A tryptophan in a loop is the landmark of this site on the target, an ATP-binding protein. The site also takes in a proline-phenylalanine loop, a histidine-bearing helix and a helix that presents valine, tyrosine and arginine.

Target sequence: MKSTIIMMCGCCGSGKSTFSKKKEKEEGYIRLSIDEMVWEKYGRHGIDYPVEKYREILDNTDKELRQKLSELIIQGKNIVIDSSFWRKSTRESYRDFIEQVGINEGIVKEIQLIYLKSDYETLKNRLKIRNQSINANSPFEITNEILDHHFNGFQEPLNENEIIILQK

Starting design, a 67-residue minibinder with three helices: MSEEEEREARELLEIFRRLLEEQESEERVNAVFDTFRELFPSEYLGAEILDEMFESVKKAKEEVRRR

Predicted complex (target, then binder):
């Protein structure tokens, strides 16, 4: 059986983790998440990491994810990658990697870029509420200026054969 | 990164630095950093900006410790 690989895409608060966990639970997809891999291996030892060590951790984790992805593709597994995929260049890099592993050898059926698109005002309100919950002991106000940078920084897929799912 | 992407990331870095200067404890410095990490993934910021954010956190914690 040939692999289908889903690349999750969308702003913070768009529901990527809920969607990818549902694929895992109900359709048997293997779920890969950079954030969870970092947490499981390195924990949360504060933000005092030396610059070189944190970048090394991120680089190593990306390499580990790509190695796992390659192994799972060869095994014929369906995979959902739960990451931000904010930049087009990152999406292109992952597509190129997956194609080198398998499409040319006929072991990859399809790469799906799934874009969870939501109303930005709804996402802004969710992020403000979540921030109050996360930082209840040491609150600071997430301003509209910060949130506008978040949404303006996201490189919305265009002509990347994306599958758009409108979220509420 | 395009020139506009670089400019936007630099603007964000300056907002981040000003916010850190307002914090009076390491716990609050951590909260600001954790929120920015969640909102702005490393792939958006780029390696140079991320390095400068880490240096700013280190500097902010040193300043808090001196008070």

All structures came from models, and all effects on binding were computed from them rather than measured.

At the outset, binder helix 1 lay against target Glu145, Ile146 and His149, helix 2 reached target Phe140 and His150, and the following loop covered target Trp86. Helix 3 faced target Val51, Tyr54 and Arg55.

Step 1, Arg28→Gln in binder helix 2, was a predicted gain. The arginine had only grazed target Ser138 and Pro139, whereas the glutamine rested against Pro139. A shorter, neutral side chain may have settled more easily on the proline ring. This became the working design.

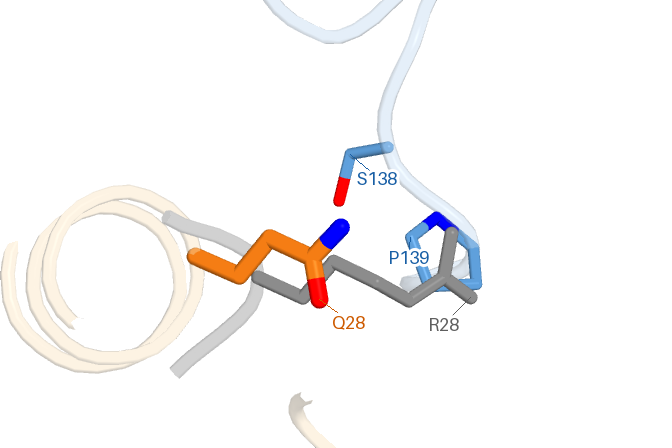
Arg28→Gln beside target Ser138 and Pro139, with the old side chain gray, the new one orange and target residues blue. Each close-up shows one of several predicted models, with close polar atoms joined by dashes; the text counts only contacts that most of the models share.

Step 2, Glu5→Lys/Glu8→Gln/Phe33→Val/Phe54→Thr, left predicted affinity about level. Binder position 5 traded its salt bridge with target Arg87 for a like-charge approach, and the smaller residues at 33 and 54 gave up most of the phenylalanines' packing around target Val51. A new hydrogen bond from binder Gln8 to target His149 may have compensated, but the effects could not be separated. The set was dropped.

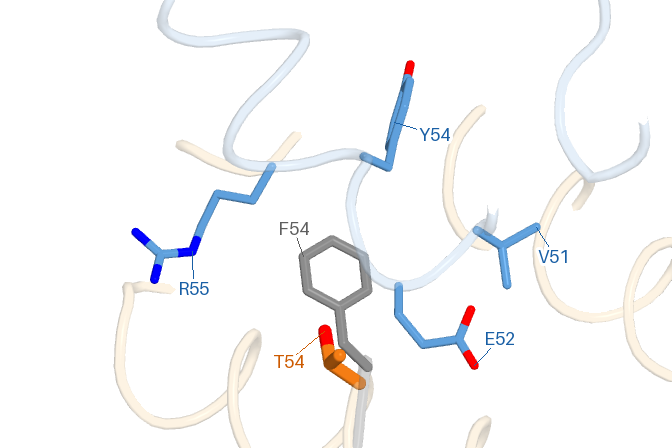
Phe54→Thr with target Val51, Glu52, Tyr54 and Arg55.

In step 3, Asp51→Arg in helix 3 was computed to be neutral. The salt bridge to target Arg55 disappeared and the binder shifted, with the arginine hydrogen bonding to the backbone of target Tyr49 and lying along Pro50, Val51 and Tyr54. One arrangement apparently substituted for the other, and the aspartate stayed.

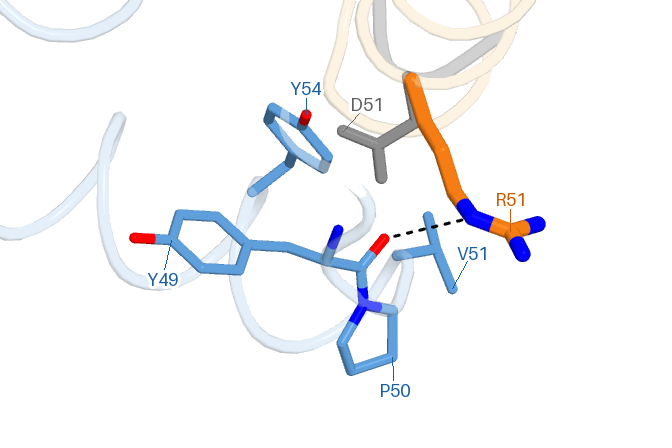
Asp51→Arg near target Tyr49, Pro50, Val51 and Tyr54, with the old binder laid onto the new pose.

Step 4, Ile15→Val in helix 1, was expected to give a weaker binder. Isoleucine had spanned target Glu145 and Ile146, but valine, a carbon shorter, reached only Glu145. New polar contacts elsewhere, including a salt bridge from binder Arg18 to target Glu145, seemingly did not repay the lost hydrophobic packing. Isoleucine was retained.

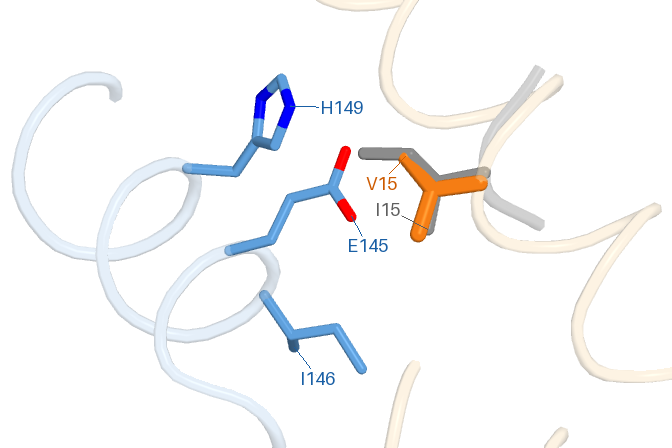
Ile15→Val against target Glu145, Ile146 and His149.

Step 5, Asn30→Leu/Glu43→Asp/Tyr44→Ile/Phe54→Ile, was about even with the working design by the score. Binder Leu30 met target Gly46, binder Asp43 added a hydrogen bond to target Thr90, and binder Ile44 leaned on target Trp86 and Arg87, while position 54 let go of target Arg55. The added contacts brought no net benefit, and the set was not adopted.

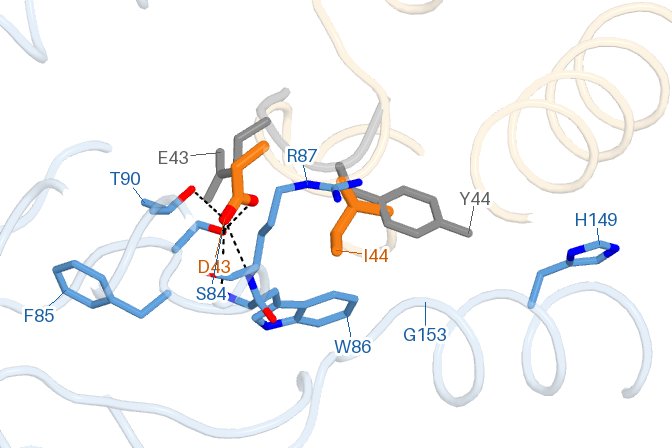
Glu43→Asp/Tyr44→Ile among target Ser84, Trp86, Arg87, Thr90 and Gly153.

With Glu8→Asp/Asn30→Leu in step 6, predicted affinity rose. Position 8 in helix 1 only skimmed target His149 with either acid. In helix 2, an asparagine that had hardly reached target Val51 gave way to a leucine lying on target Gly46, where the absence of a side chain leaves the backbone open to cover. That was the more visible change, although neither swap was tested alone. Both were carried forward.

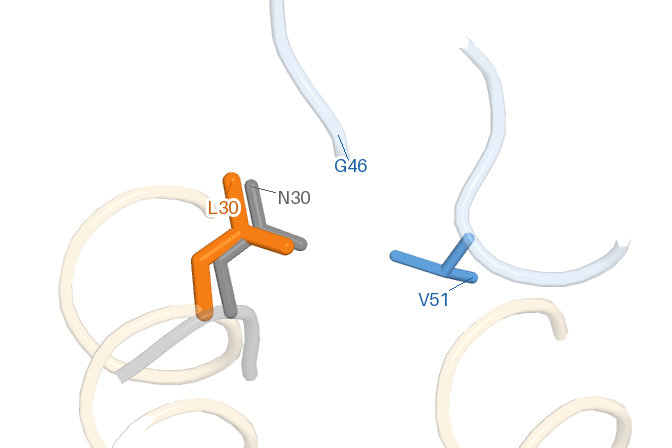
Asn30→Leu near target Gly46 and Val51.

Step 7, Leu39→Phe at the end of helix 2, was a large predicted loss. The ring kept the leucine's contacts with target Cys12, Ile142 and His150 and added Leu127. However, binder Thr35 came away from target Ile142, and binder Phe36 from target Ile146. The bulkier residue probably wedged its neighbors off the surface, and the leucine was kept.

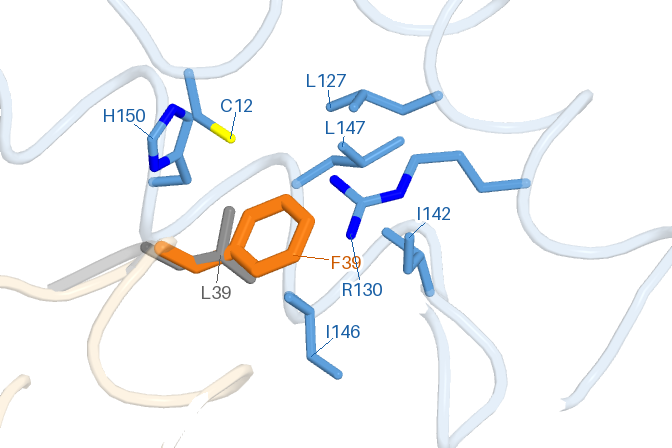
Leu39→Phe among target Cys12, Leu127, Ile142, Ile146 and His150.

In step 8, Val32→Ala/Asp34→Glu, both in helix 2, made predicted affinity fall sharply. Alanine still touched target Phe140 and also met Pro139, but the longer acid lost the aspartate's hydrogen bond to target His45. Binder Thr35 and Phe36 again parted from target Ile142 and Ile146, suggesting a less well seated helix. Either swap could have been responsible, and both were discarded.

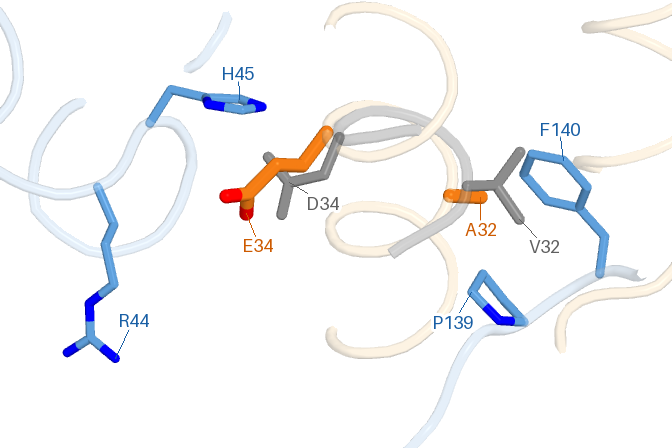
Val32→Ala/Asp34→Glu with target Arg44, His45, Pro139 and Phe140.

Step 9, Leu12→Ile/Gln23→Met/Glu38→Gln/Phe54→Ile, was superior by the score. Binder Ile12 stayed on target His149, and Met23, in the binder's first loop, gained nonpolar contact with target Pro139. Position 38 lost its salt bridge to target Arg130. Position 54 withdrew from target Tyr54 and Arg55, while binder Phe33 and Leu50 took up contact with that tyrosine. The new hydrophobic packing may have outweighed the losses, though no single swap could be credited. All four entered the working design.

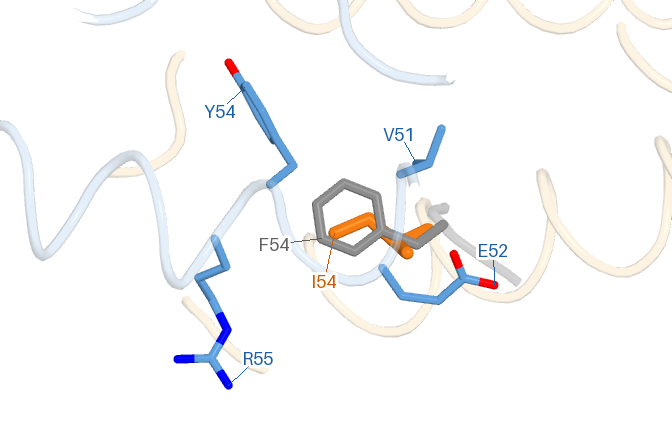
Phe54→Ile facing target Val51, Glu52, Tyr54 and Arg55.

Step 10, Glu6→Arg in helix 1, made no appreciable difference to the prediction. Neither side chain had a lasting contact with the target, which probably explained why the charge reversal mattered so little. It was not kept.

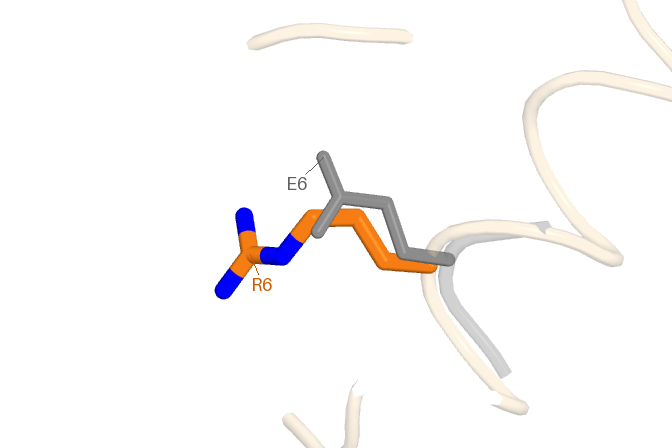
Glu6→Arg, with no target residue close enough to be drawn.

In step 11, Tyr44→Val in the binder's second loop was computed to be favorable. Valine preserved the packing against target Trp86 and Gly153. The loop's backbone hydrogen bonds to target Arg87 were lost, but binder Glu43 now lay against that arginine, and binder Arg18 formed a salt bridge with target Glu145. A compact nonpolar residue appeared sufficient beside the tryptophan, and valine joined the working design.

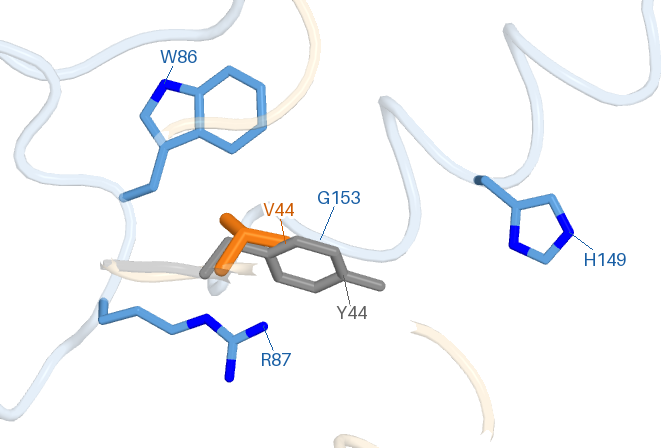
Tyr44→Val beside target Trp86, Arg87, His149 and Gly153.

Step 12 repeated Glu6→Arg on the updated working design, and predicted affinity held steady. The position still had no stable partner on the target, so the glutamate remained.

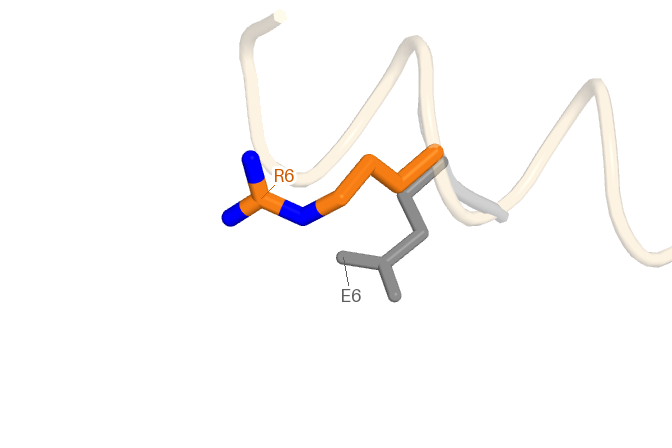
Glu6→Arg in step 12, with no target residue near enough to show.

Step 13, Lys58→Tyr in helix 3, was expected to yield a comparable binder. Lysine had rested on target Glu52, which tyrosine scarcely reached, so that contact probably contributed little. The swap was set aside.

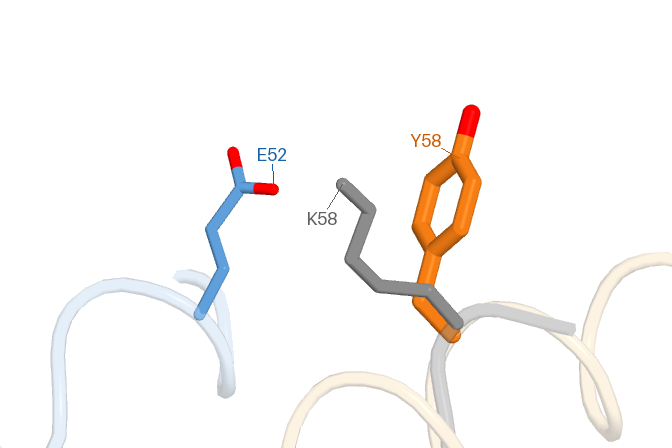
Lys58→Tyr next to target Glu52.

Step 14, Thr35→Ile/Gln38→Arg/Val57→Ala/Lys59→Glu, was far inferior by the score. Binder position 35 still met target Phe140, position 38 still brushed target Cys12, and position 59 had no regular partner. The visible losses lay along helix 3, where Ala57 and Ile54 drew back from target Val51 and binder Ala47 left target Arg55. Loosening of this helix was a plausible cause, but no swap was isolated. None was retained.

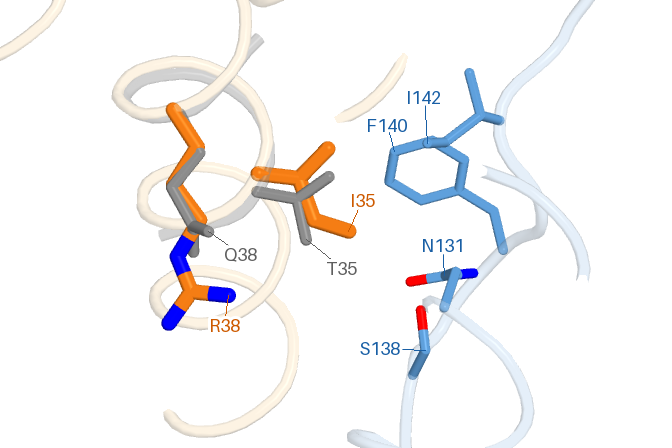
Thr35→Ile/Gln38→Arg near target Asn131, Ser138, Phe140 and Ile142.

In step 15, Ile15→Trp was computed to be strongly unfavorable. Tryptophan touched target Glu145 but not Ile146, and binder Arg18 lost its salt bridge to target Glu145. The indole was probably too large for the space that isoleucine filled, and the working design was unchanged.

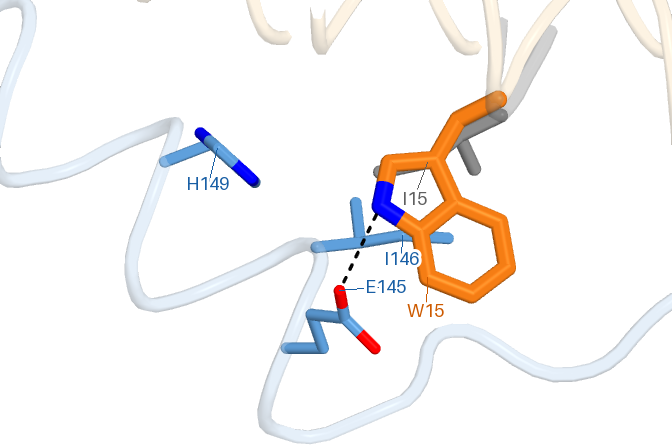
Ile15→Trp against target Glu145, Ile146 and His149.

Step 16, Ile15→Asn, brought a predicted loss. Asparagine hydrogen bonded to target Glu145 and still touched Ile146, so merely reaching that residue was not enough. Together with the valine and tryptophan results, this suggested that the position needed both nonpolar character and a fitting size. Isoleucine stayed.

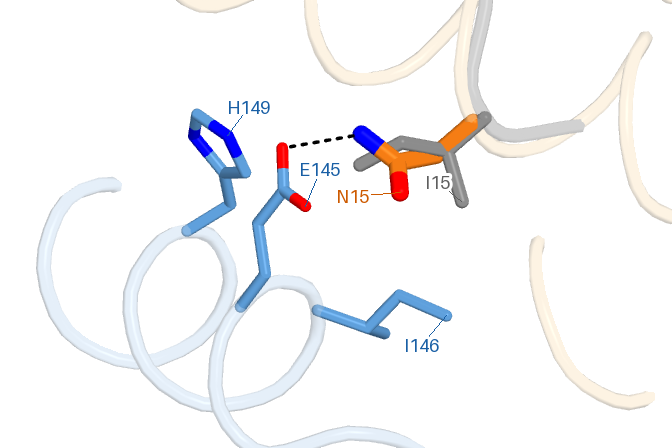
Ile15→Asn alongside target Glu145, Ile146 and His149.

The best design overall was the one from step 11, carrying Glu8→Asp/Leu12→Ile/Gln23→Met/Arg28→Gln/Asn30→Leu/Glu38→Gln/Tyr44→Val/Phe54→Ile. It was expected to be a much stronger binder than the starting design, and its interface was modelled with confidence.

Final sequence: MSEEEERDAREILEIFRRLLEEMESEEQVLAVFDTFRQLFPSEVLGAEILDEMIESVKKAKEEVRRR

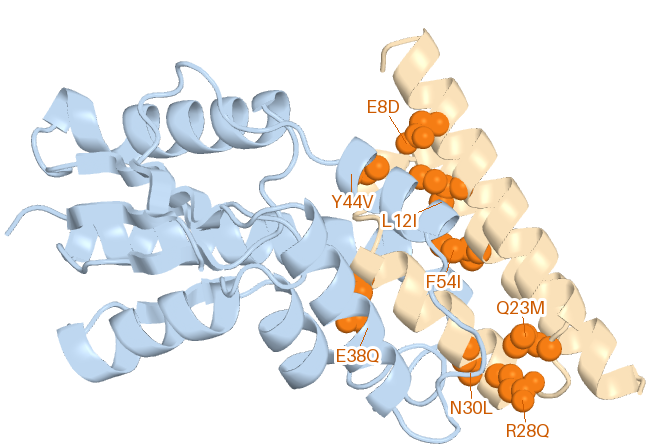
The whole final complex, with the target pale blue, the binder pale orange and side chains that differ from the start as orange spheres.

The predictions favored a binder with closely fitted nonpolar side chains. The clearest cases were binder Ile15 against target Glu145 and Ile146, and binder Leu39 against target His150. Binder Phe36 and Phe40, never varied, covered the same target helix. At target Trp86, a small valine at binder position 44 was preferred to tyrosine, next to an acid at 43 that hydrogen bonded to target Ser84 and Thr90. Target Pro139 was better served by glutamine than arginine at binder position 28. Binder Met23 on that proline and Leu30 on target Gly46 fitted the same taste for uncharged packing, though both arrived with other swaps.

The predictions disfavored a smaller, polar or much larger residue at binder position 15, and phenylalanine at 39. They also went against a combination that cost binder Asp34 its hydrogen bond to target His45, and one that drew helix 3 away from target Val51. Charge changes at binder positions 6, 51 and 58 offered no predicted benefit.